Client: What are the two sequences?

Consultant: The target is the TIR-like domain of the bacterial Thoeris protein ThsB: MKKLKVFISFDYEHDLDIKNNFIAQSQNVDIPFIISDISIKDPISEKWKIEARNRIQKSDCMIVLCGESTKDAKGVAAEVSIAQELNKRYILIKGRKKKEVTKPLNSLSEDQIIKWKWKDILKEINNLK

The starting design is a 70-residue minibinder: NIEIARARIEWYRRIKRIVRREIEKAREKARSSDGKTSYIYRPIVANLRMMWREFDRRERRAERYLAANQ

Predicted starting complex, target first:
């Protein structure tokens, strides 16, 4: 069975630890997807957005790891907008257990942040098949 | 231009500091006597070092631009 390709979106300035924890935990579970850790954002240049669009287009879905400042992360907002333009499914995950997190600026009102529980994450990803 | 290059250098330096801090944390786990923890964190350290080197490369390129245009 071919594994789904997942694009990970996160705030480089505040949430790199969240991304590392997600990657580490994903290696402890038998997951039906490949996590594509994404190219380095450059918020001063438009070139990275072209590369991000290509990678999101080739992925099967996007996961956004949400922290306290995700609403202010312009790179995450751009990637969410790209996913919406491409009709790519995306999942928002609560990246902080004990702190309130925020949704990306360009997310839809109906987009829910789901809890960081692997059973639920895997269920959501499998529903995309 | 020069202002953009300076802004890039500042941003790359900030990200490199964040990445270095995460490398230090991940290295402690990669050196764990618990073999499962070590196995999980060795590739994470490698990925973070690669990220640091990419930002370092971009910073050096922006620094060369400033040197050539001052």
């Amino acid at each position: 069975m071919k594994k789904l390709k997942v694009f990970i979106s996160f705030d480089y300035e505040h949430d790199l630890d969240i991304k590392n924890n997600f990657i580490a935990q994903s290696q402890n579970v038998d997951i039906p997807f490949i996590i594509s850790d994404i190219s380095i954002k450059d918020p001063i240049s438009e070139k990275w957005k072209i590369e991000a669009r290509n990678r999101i287009q080739k992925s099967d879905c996007m996961i956004v790891l949400c922290g306290e400042s995700t609403k202010d992360a312009k790179g995450v907002a751009a990637e969410v907008s790209i996913a919406q333009e491409l009709n790519k499914r995306y999942i928002l995950i609560k990246g902080r257990k004990k702190k309130e997190v925020t949704k990306p600026l360009n997310s839809l009102s109906e987009d829910q942040i789901i809890k960081w529980k692997w059973k639920d994450i895997l269920k959501e990803i499998n529903n995309l098949k | 231009n020069i202002e953009i290059a300076r802004a890039r250098i500042e941003w790359y330096r900030r990200i490199k500091r964040i990445v270095r801090r995460e490398i230090e944390k991940a290295r402690e786990k990669a050196r764990s006597s618990d073999g499962k923890t070590s196995y999980i964190y060795r590739p994470i350290v490698a990925n973070l070092r690669m990220m640091w080197r990419e930002f370092d490369r971009r910073e050096r390129r922006a620094e060369r631009y400033l040197a050539a245009n001052q």

Client: Where does it sit?

Consultant: Its helices 1 and 2 cover a helical stretch of the target, including Y12, E13, L16, N20 and A24, and a loop carrying D42, P43 and I44. Every structure and outcome here is a model's prediction rather than a measurement. Each round is compared with the parent, the best design so far.

Client: The opening swap is K29L, where the binder's helix 1 makes no lasting target contact. What happens?

Consultant: The design is less likely to bind, by the model. L29 makes none either. Binder I18 loses target L16 and binder E22 loses target D17, while binder R58 gains a salt bridge to target E51. Any effect is probably indirect.

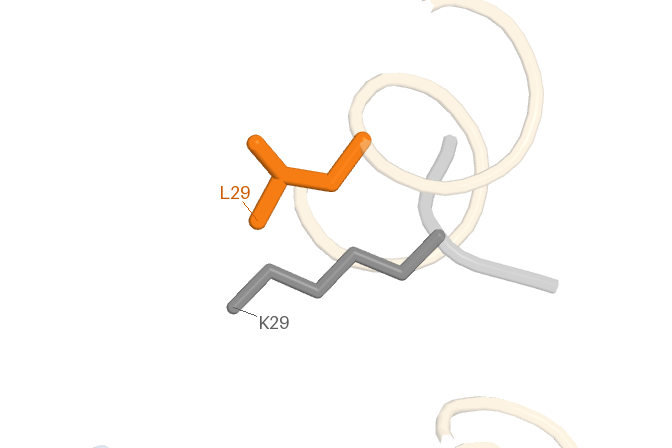
K29L, with no target residue near enough to draw; close-ups show old side chains gray, new ones orange and target residues blue. These views use one predicted model apiece and draw its polar contacts as dashes; the text follows the consensus of the predictions, so the two can differ.

Client: And R8M with Y41F? Binder R8 pairs with target D42 and rests on I44, while binder Y41, on helix 2, covers target A24.

Consultant: Together they are computed to be unfavorable. M8 keeps I44 but cannot form the salt bridge, and F41 loses A24. Either loss could be responsible.

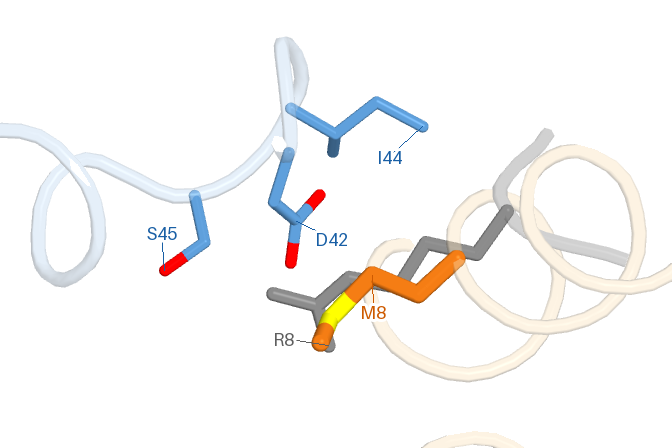
R8M with target D42, I44 and S45.

Client: What about E22D? Binder E22, on helix 1, lies against target L16 and the like-charged D17, and hydrogen bonds to N20.

Consultant: By the model, that is far less likely to bind. D22 keeps L16 and the N20 bond but leaves D17, and binder Y41 loses target A24. The shorter side chain may hold the bond only by shifting the binder.

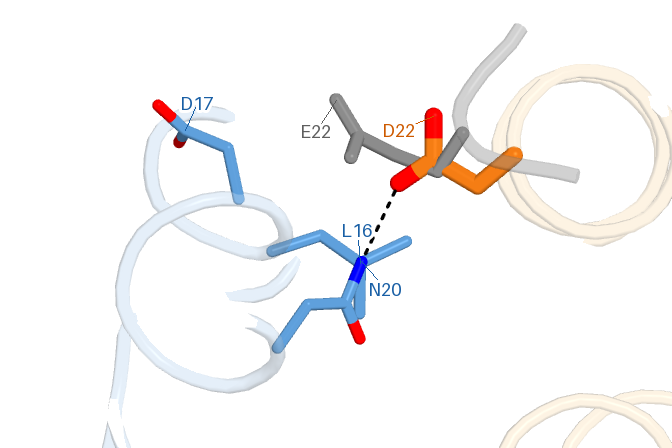
E22D with target L16, D17 and N20.

Client: Next is A7E, on helix 1, where the alanine only grazes target I44.

Consultant: This is computed to be favorable, and E7 enters the parent. It also just brushes I44, so the contacts don't explain the gain.

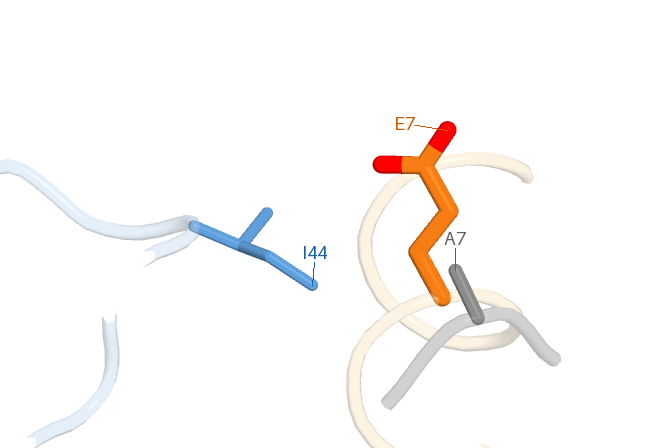
A7E with target I44.

Client: How about I4K with E22L? Binder I4 rests on target I44, and binder E22 holds target L16, D17 and N20.

Consultant: The pair is computed to be strongly unfavorable, and the model cannot place the binder reliably. One swap puts charge at a hydrophobic contact and the other removes a hydrogen bond, so either might be the cause.

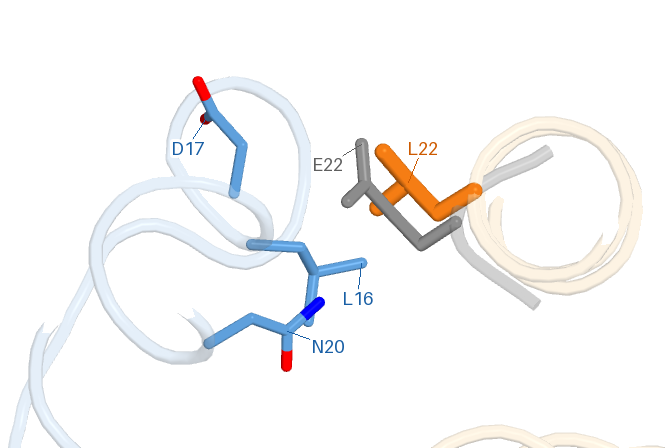
E22L with target L16, D17 and N20.

Client: And V19A? That helix 1 valine sits against target L16.

Consultant: The model makes this design much less likely to bind, with no dependable pose. Alanine probably leaves a gap in the hydrophobic center of the interface.

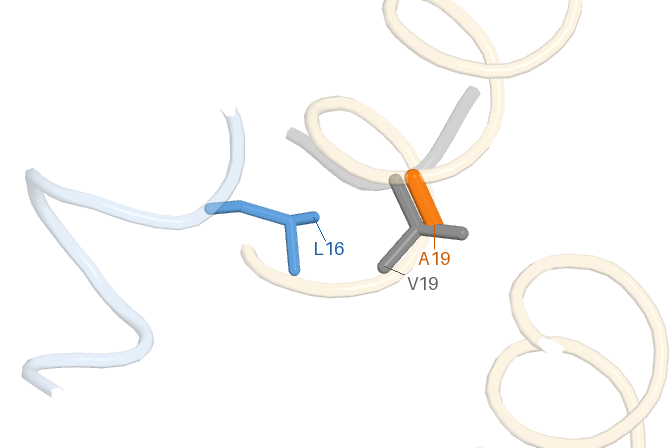
V19A with target L16.

Client: What does E22Y do to the position that meets target L16, D17 and N20?

Consultant: It is computed to be highly unfavorable. Y22 still touches L16 and D17, but the N20 bond goes. Binder I18 and V19 lose target L16, and binder I15 loses target E13. The bulky ring may push helix 1 away.

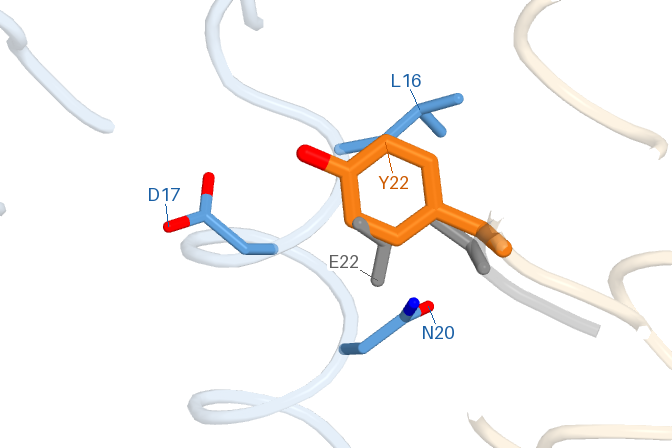
E22Y with target L16, D17 and N20.

Client: Now K36Y, on helix 2. In the parent, that lysine hydrogen bonds to target N28.

Consultant: Binding is less likely, by the model. Y36 bonds to N28 too, so the contacts offer no clear reason.

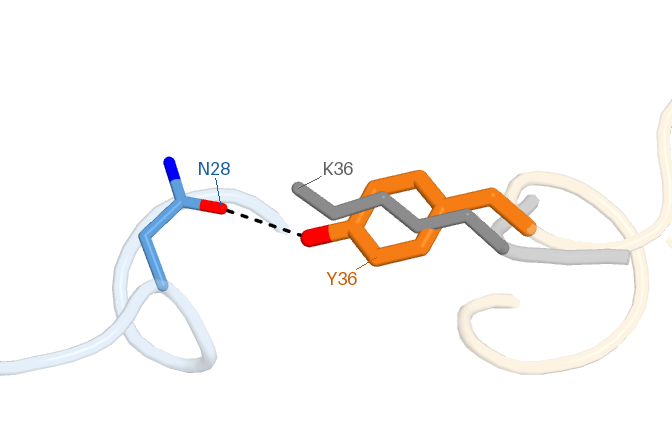
K36Y with target N28.

Client: What of M51E? The helix 2 methionine now leans on target Y12.

Consultant: The design is more likely to bind, by the model, and becomes the parent. Binder E51 hydrogen bonds to target Y12 and forms a salt bridge with target K19, while binder V19 gains contact with that tyrosine. The carboxylate seems to satisfy polar groups that methionine cannot.

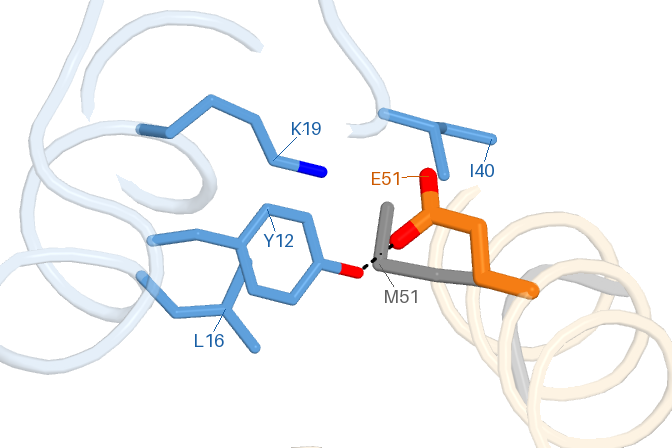
M51E with target Y12, L16, K19 and I40.

Client: And K36S, replacing the lysine that bonds to target N28?

Consultant: That is computed to be very unfavorable. S36 has no stable target contact, probably because serine is too short to reach.

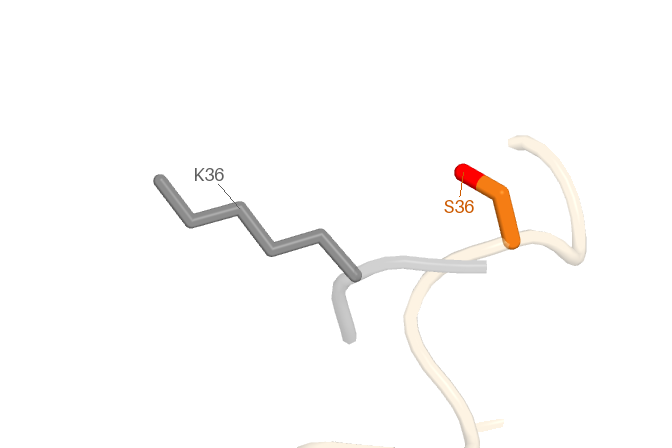
K36S, with the old binder laid onto the new pose and no target residue near enough to draw.

Client: What about K36R with L48V? Binder K36 meets target N28, and binder L48, also on helix 2, lies over target L16 and N20.

Consultant: This combination is far less likely to bind, by the model. R36 loses N28, V48 barely reaches N20, and binder E22 loses its N20 bond. The smaller valine may leave the center poorly filled, but the swaps' effects cannot be separated.

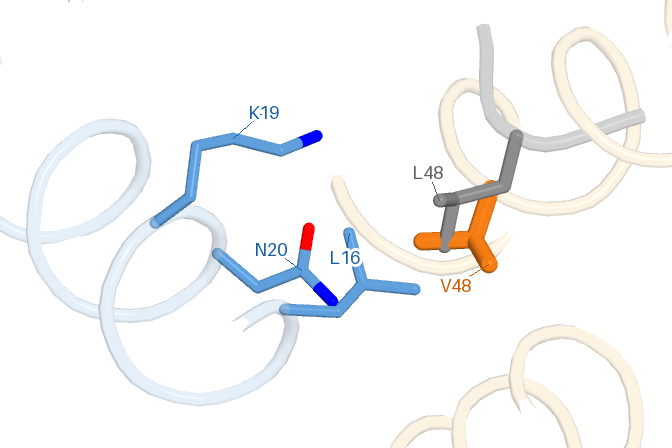
L48V with target L16, K19 and N20.

Client: R20E reverses a charge on helix 1, at a residue with no persistent target contact. Does it matter?

Consultant: It is computed to be neutral, so the parent stays. E20 also stays clear of the target, which may explain the tolerance.

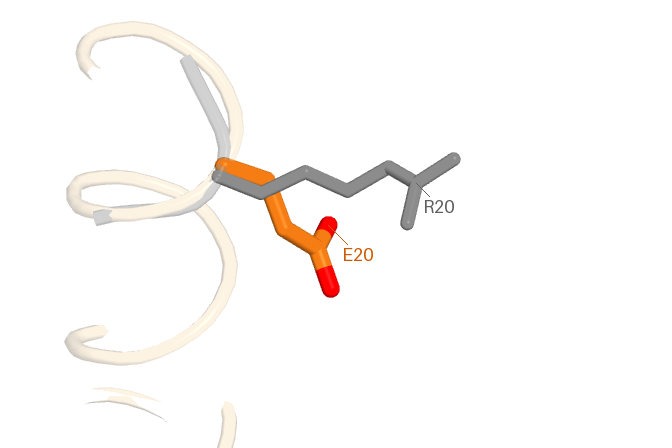
R20E, with no target residue near enough to draw.

Client: And W11F? This helix 1 tryptophan spans target K41, D42 and P43.

Consultant: Binding is about as likely as before, by the model, and the parent keeps W11. F11 touches only P43, suggesting that a ring against the proline is enough.

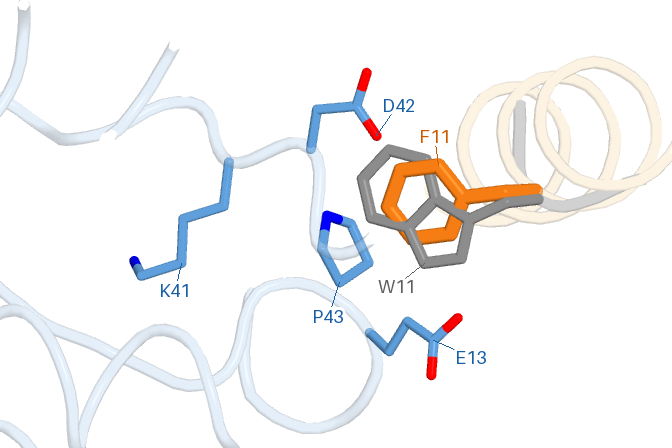
W11F with target E13, K41, D42 and P43.

Client: Next is I18V, on helix 1, where the isoleucine contacts target E13 and L16.

Consultant: The swap is computed to be favorable and is carried forward. V18 keeps L16 and, in this structure, leaves E13. A smaller hydrophobic group may fit more easily beside that charged residue.

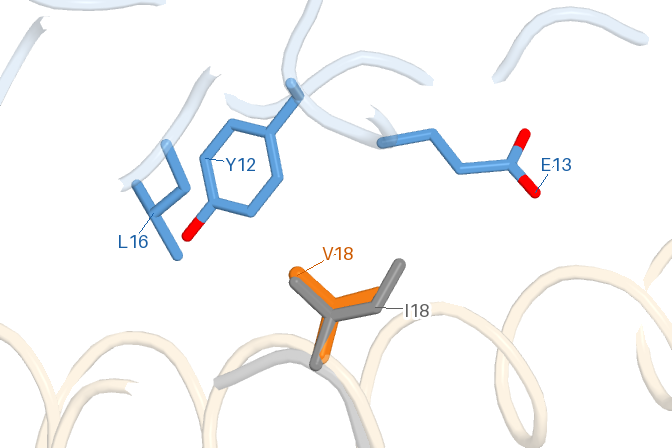
I18V with target Y12, E13 and L16.

Client: How does F55Y fare? The helix 2 phenylalanine lies against target Y12 and I40.

Consultant: The computed effect is negligible, so it is not kept. Y55 retains both and hydrogen bonds to the backbone of target K41, and binder R58 pairs with target D42. Binder I4 loses target I44, however, so gains and losses may cancel.

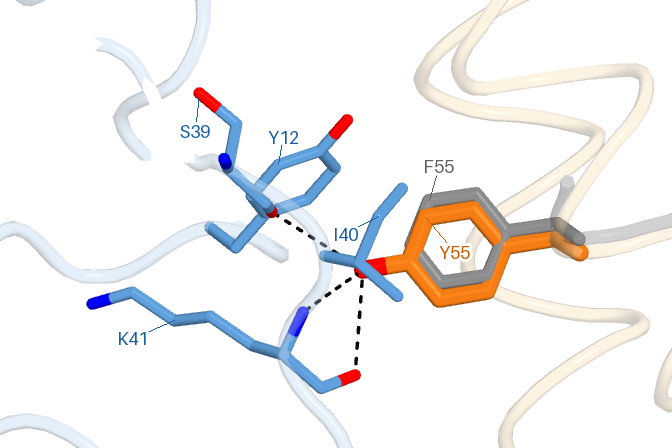
F55Y with target Y12, S39, I40 and K41.

Client: And R14L with I15L, on helix 1? Binder R14 forms a salt bridge with target E13, and binder I15 touches target Y12 and E13.

Consultant: By the model, binding is about equally likely, and the parent stands. L14 rests on E13 without the bridge, and L15 only skims its partners. That salt bridge appears dispensable, at least in this combination.

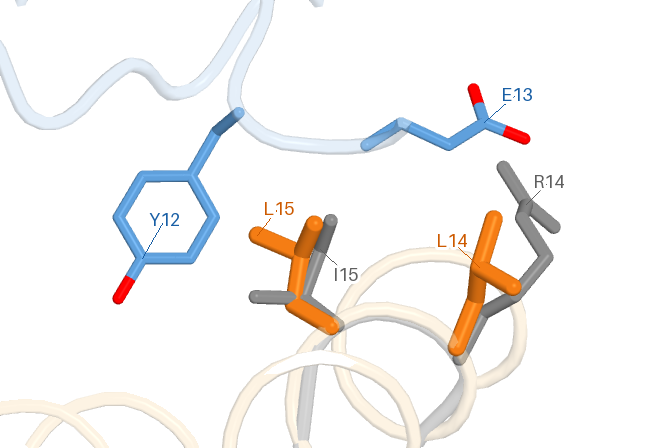
R14L and I15L with target Y12 and E13.

Client: What about E7F with Y41W? Binder E7 now rests on target I44, and binder Y41 on target A24.

Consultant: Together they make the design more likely to bind, by the model, and both are kept. F7 covers target P43 and I44, W41 covers target N20 and A24, and binder R58 bonds to the backbone of target K41. The larger rings probably bury more surface, though neither can be credited alone.

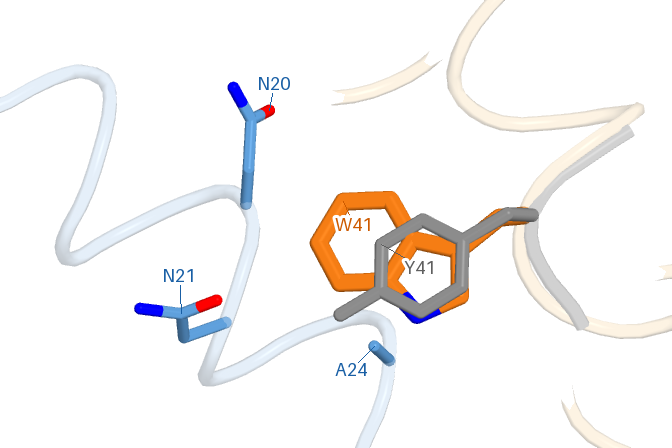
Y41W with target N20, N21 and A24.

Client: Which design is best overall?

Consultant: That one, carrying A7F (by way of E7), I18V, Y41W and M51E: NIEIARFRIEWYRRIKRVVRREIEKAREKARSSDGKTSYIWRPIVANLRMEWREFDRRERRAERYLAANQ

By the model, it is far more likely to bind than the start, and its interface is confidently predicted.

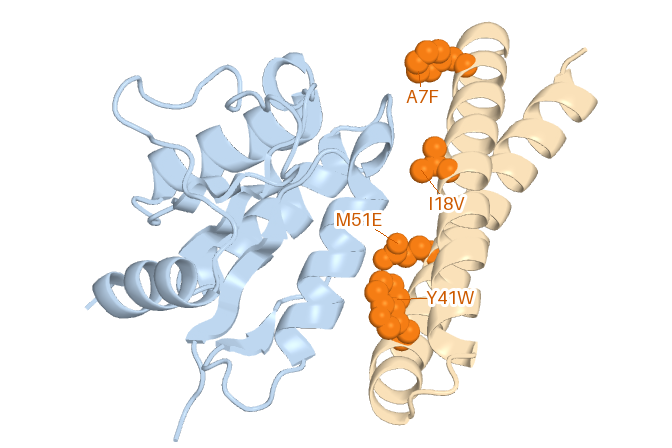
The final complex, with the target pale blue, the binder pale orange and side chains differing from the start as orange spheres.

Client: So what does this target want from a binder?

Consultant: The predictions favor a hydrophobic center over target Y12 and L16, built from binder V18, V19, L48 and an aromatic at 55. They favor glutamate at binder 51, whose bond to target Y12 persists in the final structure, although its K19 salt bridge does not.

At the target's loop, the favored design puts binder I4, F7 and an aromatic at 11 against P43 and I44, with binder R8 paired to D42. At the other end, binder W41 covers target N20 and A24. The support for F7 and W41 is joint.

The predictions also favor keeping binder E22, K29 and K36. Every replacement tried at 22 fares much worse, despite the nearby negative charge of target D17. They argue against shrinking binder V19 or K36 and, less certainly because those swaps come in pairs, against changing I4, R8 or L48. Extra hydrogen bonds alone do not guarantee a predicted gain.